# Design review of a minibinder against a bacterial bifunctional nuclease family protein

A phenylalanine near the C-terminus of the target, a bacterial bifunctional nuclease family protein, marked the site, lying against both the first and second helices of a 68-residue, three-helix minibinder. Every structure and binding outcome described here was computed, not measured.

Target sequence: MHKVIVMGITFDSTNNSPVVILKDANNERILPIWIGPFEANSILMELEGIKTPRPMTHDLAKRIIHSLGAKVESVIINDIKDNTFYAQINLVTDGSTTAIDSRPSDAIAIAIRTSSPIYVADHVIAIGHITKDNQETKERVKEFINQLKPEDFINAEDDK

Starting binder: MRRRPPTERDRRIYRGARADIRARAERAGGNVEAFEAEISIAMRRHGASLRAVFRVIRKFERFEREHQ

Here is the predicted structure of the unmutated complex.
């Protein structure tokens, strides 16, 4: 098992899809997971501490879990098959454990709301991770940052 | 088609987010996905909309394709 943290959300413009970026807590491995836009927004809002007037779906899920006397012990990204990631949410009630199958996006969204650890199985991180220090990319990144302009930031209102 | 000029709010977000992105770029270690994640965090911290975040990420991805 590898403990990971959520670095943030990026966007794959080729597939027009958000991507959650997980980082191994103990090394430079990065695991990208393609997710849906609603789940991406949910993750981003919680990472930034943004509150909504009404609970979102993942806030409701947390409230249901807790109202039944359960705690989220952990979330595990436990498998990858045919480029699809699978997850489980581990719940604890009075010392009994229950594992619930989940999409990784939902499991992650719940884990960050409950401050629960996120783990990735050894074979999943081995198959899905990206690791490289690329000097050429570092230099291009600096150039890109210098090219940013105020016009790129128009429509800078908070999403709801 | 004409673009609207940036507001003072837009310019404030730009200044803060760009400085934050620059500071965070070293942590990305030359990894494109890690850098894109740092863009999203920095921009959201400074009040940029999700739409603006995706626009900047798309701009970076075009920049990368053109410089390979």

That phenylalanine, target F153, shared a hydrophobic surface with V141, F144, I145 and L148. Binder helices 2 and 3 also met the target strand running from M7 to D12. Each trial applied one or more swaps to the reference, meaning the best binder so far, initially the starting design.

Trial 1. I21Y placed a tyrosine in binder helix 1, where isoleucine had rested against target I145. The variant was expected to be a weaker binder and was dropped. It could not be placed reliably on the target, so crowding by the larger, more polar ring was only a possible explanation.

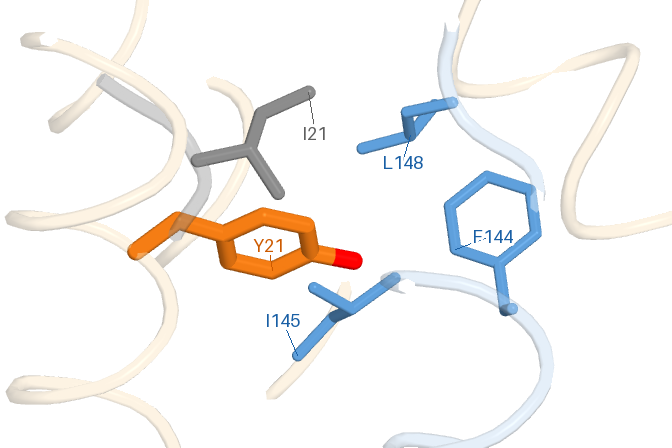
I21Y is shown near target F144, I145 and L148, with the old side chain gray, the new one orange and target residues blue. Throughout, dashed lines are the polar contacts of just the one model drawn; the text goes by what most predictions agree on, which may be fewer bonds.

Trial 2. S40T added a methyl group to a helix 2 serine that hydrogen-bonded to the backbone of target I9. The result was far superior by the score and became the reference. Threonine kept the bond and also packed against target I9 and L44. Its methyl probably filled a small hydrophobic space while the hydroxyl stayed with its partner.

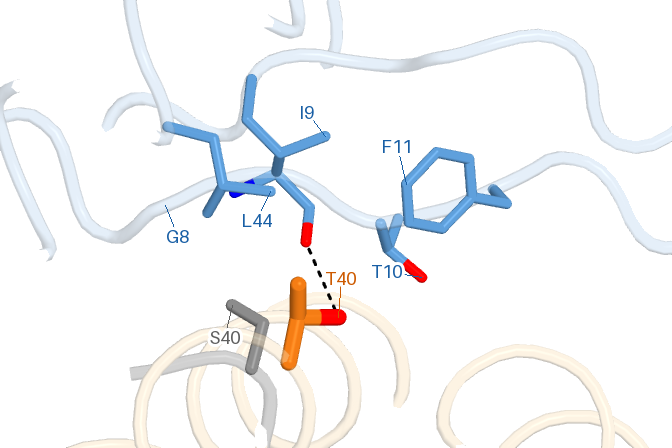
S40T is shown with target I9, T10 and L44.

Trial 3. A37G removed a helix 2 methyl group that lay against target G8 and I21. The swap was predicted to be very harmful and was rejected. Glycine only grazed target M7 through T10. Lost packing and a more flexible helix were both plausible costs.

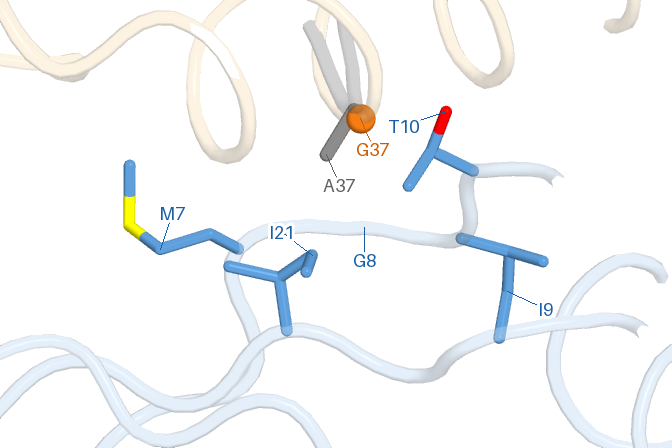
A37G is shown beside target M7 through T10 and I21.

Trial 4. R2H, G29Y, T40F and R45H were made together. In the binder's loops, R2 had contacted target I154, and G29 had skimmed target D133, N134 and K138. In helix 2, T40 had engaged target I9 and L44, while R45 had bonded to the target L47 backbone and touched E48. The variant was expected to be a much weaker binder and was discarded. No dependable pose emerged. Replacing the small, hydrogen-bonding T40 with a ring was a likely cause, but was not tested alone.

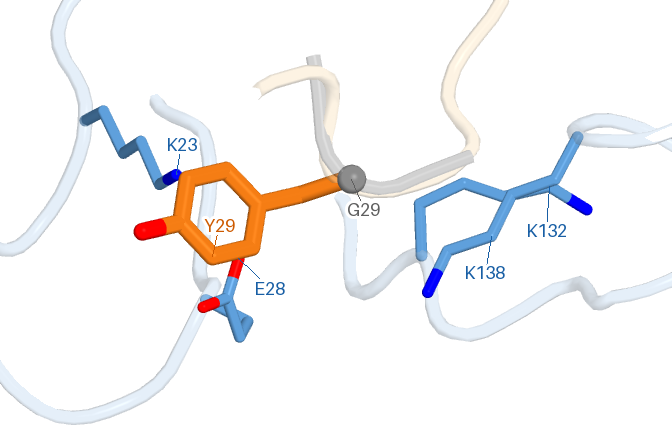
G29Y, with the variant laid onto the earlier design's pose, is shown near target K23, E28, K132 and K138.

Trial 5. This trial combined R4F, D10S, R27W and L50F. Binder R4 in the opening loop and D10 in helix 1 had contacted target I154, R27 in helix 1 had brushed target M7 and K23, and L50 in helix 3 had met target F11. The set was far inferior by the score and was not kept. F4 reached target K160, W27 lay on target I5 and M7, and F50 met target F11 and L44, while S10 nearly lost target I154. The new aromatic contacts did not explain the decline, and no single swap could be blamed.

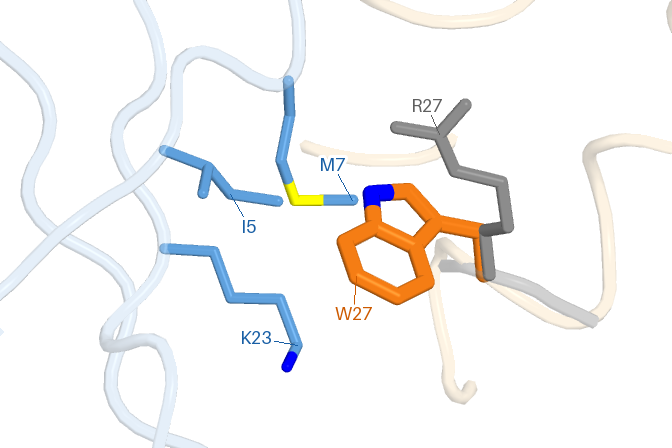
R27W is shown with target I5, M7 and K23.

Trial 6. R27F alone replaced the helix 1 arginine that had brushed target M7 and K23. It was predicted to be harmful, so the reference stood. Phenylalanine made the same marginal contacts, while binder S49 and A52 lost their packing on target N155 and F153, respectively. A large hydrophobic ring may have been poorly suited to this edge position.

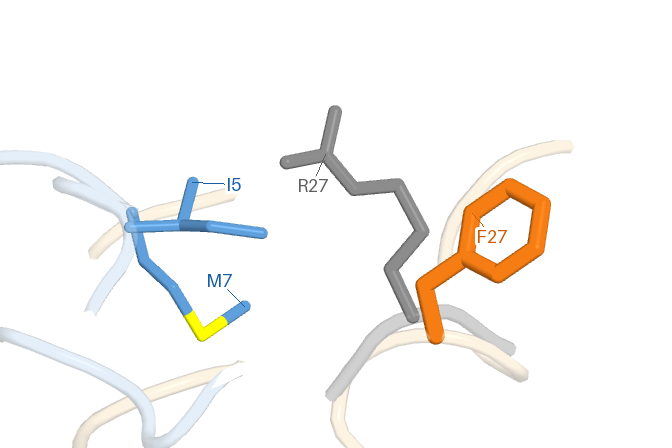
R27F is shown near target I5 and M7.

Trial 7. The swaps were R4E, A34S, T40I and F60P. Binder R4 had touched target I154, A34 in helix 2 had touched target M7, T40 had engaged target I9 and L44, and F60 in helix 3 had covered target V141 and F144. The variant was expected to be a far weaker binder and was set aside. Its placement was too uncertain to read contacts from. Isoleucine lacked the hydroxyl of T40, and proline could have disrupted helix 3, but neither effect was isolated.

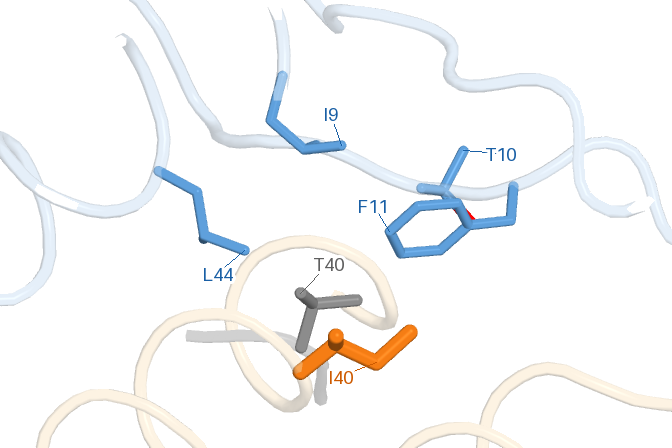
T40I, with the variant laid onto the earlier design's pose, is shown with target I9, T10, F11 and L44.

Trial 8. R4V, A17V, S49Y and R51M came as a group. Binder loop residues R4 and S49 had contacted target I154 and N155, respectively. A17 in helix 1 had sat against target F153, and R51 in helix 3 had grazed target A156. The group was predicted to be very harmful and was dropped. The model gave no trustworthy arrangement of the complex. Extra bulk at binder position 17 or 49 might have crowded the target's C-terminal stretch.

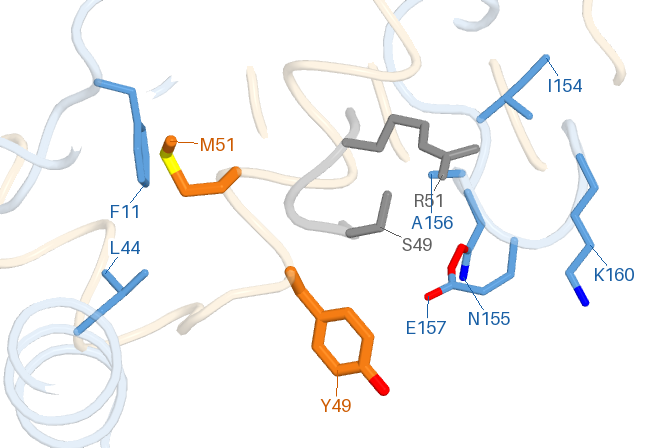
R51M and S49Y, with the variant laid onto the earlier design's pose, are shown near target I154, N155, A156 and E157.

Trial 9. I13R, I41V, R51S and E64M spanned all three helices. Binder I13 had packed against target F153, I41 had met target L47 and E48, R51 had grazed target A156, and E64 had formed a salt bridge with target R140. The combination was predicted to be harmless but no real gain, and the reference stayed. R13 added a bond to the target F153 backbone and S51 bonded to target E157, whereas V41 kept only target L47 and M64 traded the salt bridge for packing. Gains and losses may have cancelled.

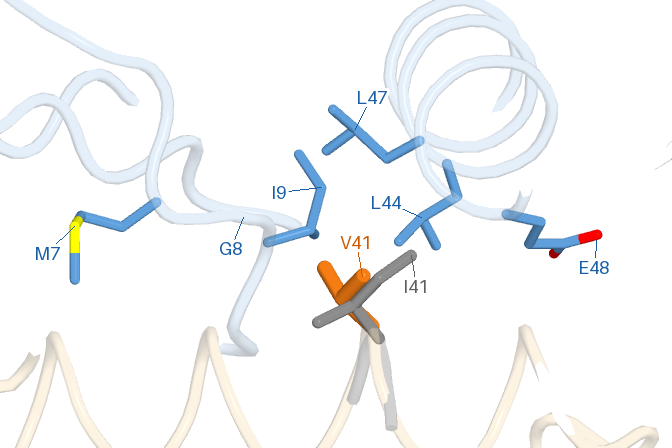
I41V is shown with target G8, L44, L47 and E48.

Trial 10. R27P put proline late in helix 1, where arginine had lightly touched target M7 and K23. The design was far inferior by the score and was rejected. Proline made only glancing contact with target K23 and E28, and binder E33 and S49 lost their packing on target I21 and N155, respectively. Because proline lacks the amide hydrogen that helices use, backbone distortion seemed the likely cause.

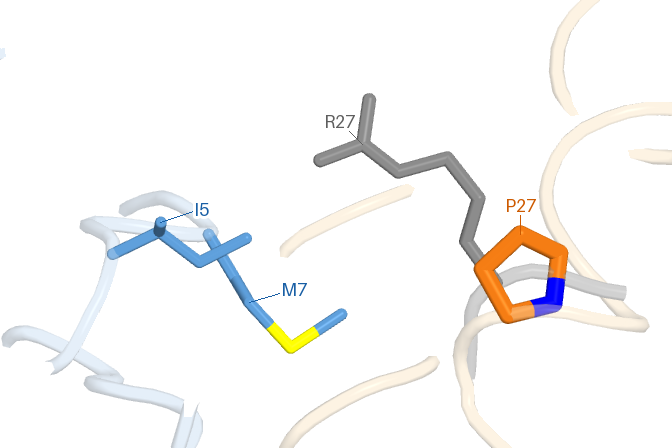
R27P is shown beside target I5 and M7.

Trial 11. G30Y changed a glycine in the loop between helices 1 and 2 that had skimmed target K132, N134, T137 and K138. The variant was expected to be a much weaker binder and was not carried forward. Tyrosine leaned on target K138, while binder I41 lost contact with target E48. The turn may have needed glycine's small size or backbone freedom.

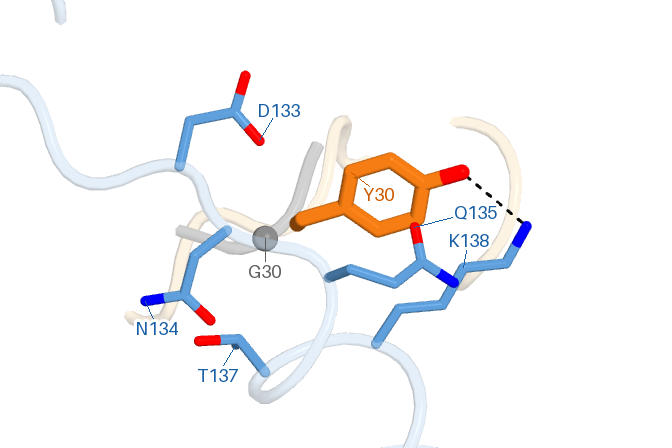
G30Y is shown near target N134, T137 and K138.

Trial 12. Y14W enlarged a helix 1 aromatic that had bonded to the target L148 backbone and packed against L148, K149, P150 and F153. The variant was about level by the score and was not adopted. Tryptophan reproduced all these contacts, presumably with its indole NH standing in for the tyrosine hydroxyl.

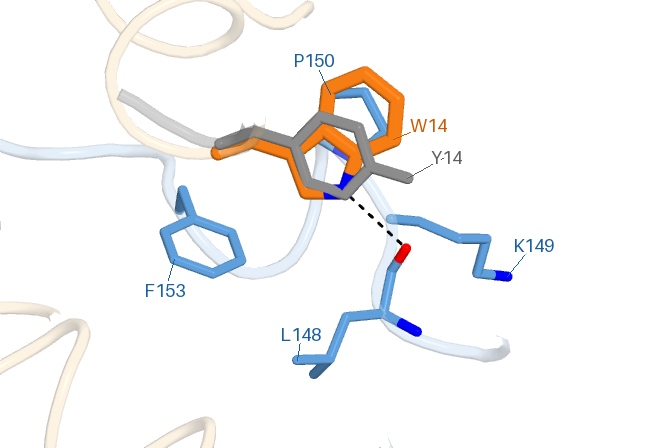
Y14W is shown with target L148, K149, P150 and F153.

Trial 13. I13R and Y14W returned alongside L50M and E61R. Binder I13 and Y14 had shared target F153, with Y14 also bonding to target L148. In helix 3, L50 had touched target F11 and E61 had bonded to target S13. The variant was expected to be a stronger binder and became the reference. R13 kept its packing, bonded to the target F153 backbone and formed a salt bridge with target D158. R61 bonded to the target F11 backbone and lay against S13, while W14 and M50 preserved the earlier contacts. The arginines plausibly helped by reaching backbone carbonyls, but I13R had also appeared in a neutral set, and no swap could be credited alone.

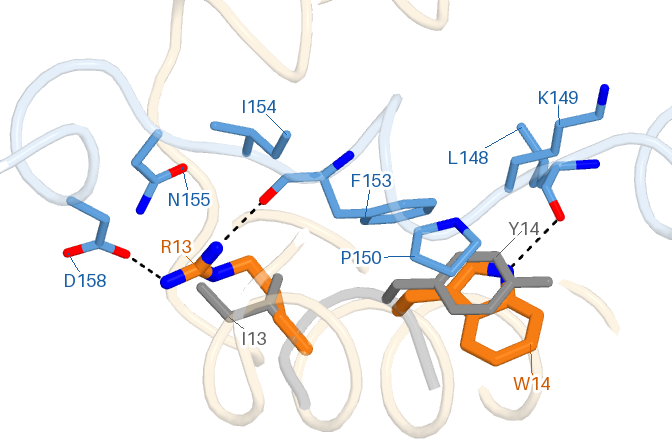
Y14W and I13R are shown with target L148, P150, F153 and D158.

Trial 14. E38Q removed the charge from a helix 2 glutamate that rested on target M7. The swap was predicted to be helpful and entered the reference. Glutamine kept the packing and added a hydrogen bond to the target M7 backbone. The likely reason was that an amide can donate to a carbonyl, which a carboxylate cannot.

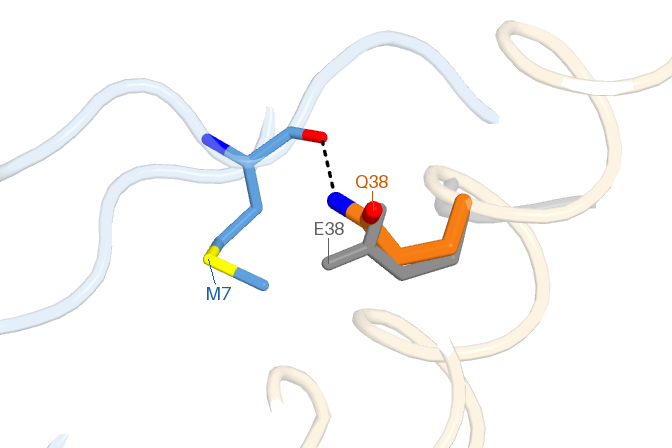
E38Q is shown beside target M7.

Trial 15. E36F replaced a helix 2 glutamate that hydrogen-bonded to target T10. The result was far inferior by the score, and glutamate was retained. The ring hardly reached target T10. Farther off, binder R13 lost its contacts with target F153, and W14 lost its bond to target L148. This suggested that the missing polar bond or the added bulk had shifted the wider interface.

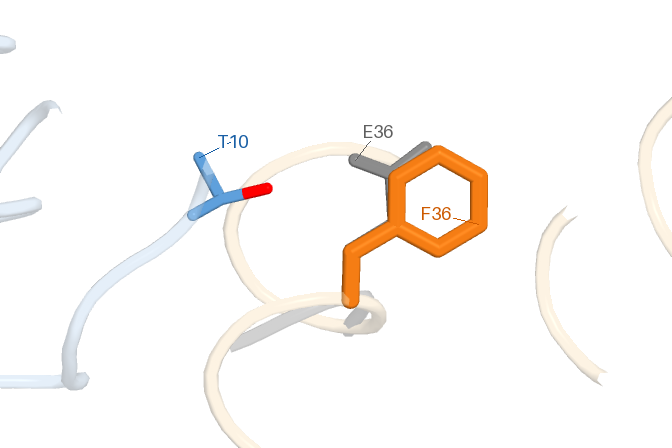
E36F is shown beside target T10.

Trial 16. R27A trimmed the helix 1 arginine that still brushed target M7 and K23. It was predicted to be harmless, with no clear benefit, so the reference was unchanged. Alanine made the same faint contacts. The position apparently did not need arginine, and the earlier single swaps there had probably suffered from introducing an aromatic ring or a helix breaker.

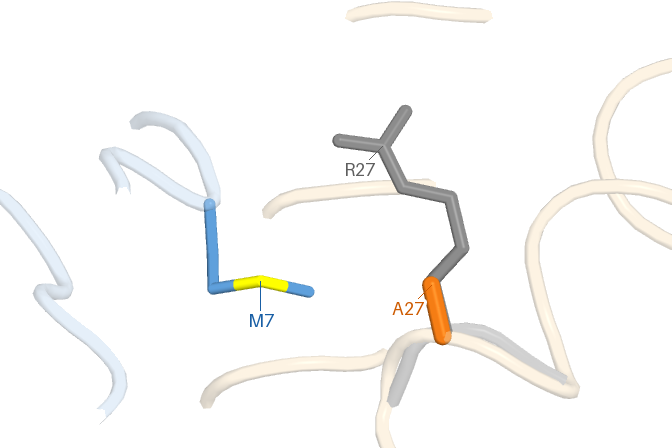
R27A is shown near target M7.

The best design was the reference from trial 14, carrying I13R, Y14W, E38Q, S40T, L50M and E61R. It was far superior to the start by the score, and its interface was predicted with confidence.

Final binder: MRRRPPTERDRRRWRGARADIRARAERAGGNVEAFEAQITIAMRRHGASMRAVFRVIRKFRRFEREHQ

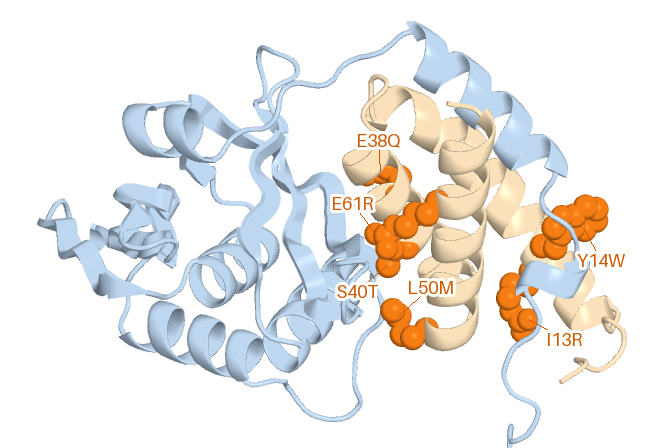
The whole final complex is shown with the target pale blue, the binder pale orange and side chains that differ from the start as orange spheres.

Along the target's M7 to F11 strand, the predictions favored close packing combined with hydrogen bonds. The best-supported binder choices were threonine at 40 for target I9 and L44, glutamine at 38 for the target M7 backbone, alanine at 37 against the strand, and glutamate at 36 for target T10. Binder M50 and R61, both at target F11, were supported only as part of a group.

On the target's C-terminal surface, the predictions accepted either tyrosine or tryptophan, both aromatic hydrogen-bond donors, at binder position 14, with R13 and a small A17 beside target F153. They preferred isoleucine to tyrosine at 21. Binder F35, F60 and F63 surrounded target F144, while binder K59 and E64 paired with target D152 and R140, though none of these was varied alone.

The predictions disfavored glycine at binder position 37, proline at 27, and the aromatic swaps tried at 21, 27, 30 and 36. Larger hydrophobic residues at 40 were also suspect, on the evidence of combined swaps only. The single swaps predicted to help were modest ones that kept an existing contact and added packing or a backbone hydrogen bond.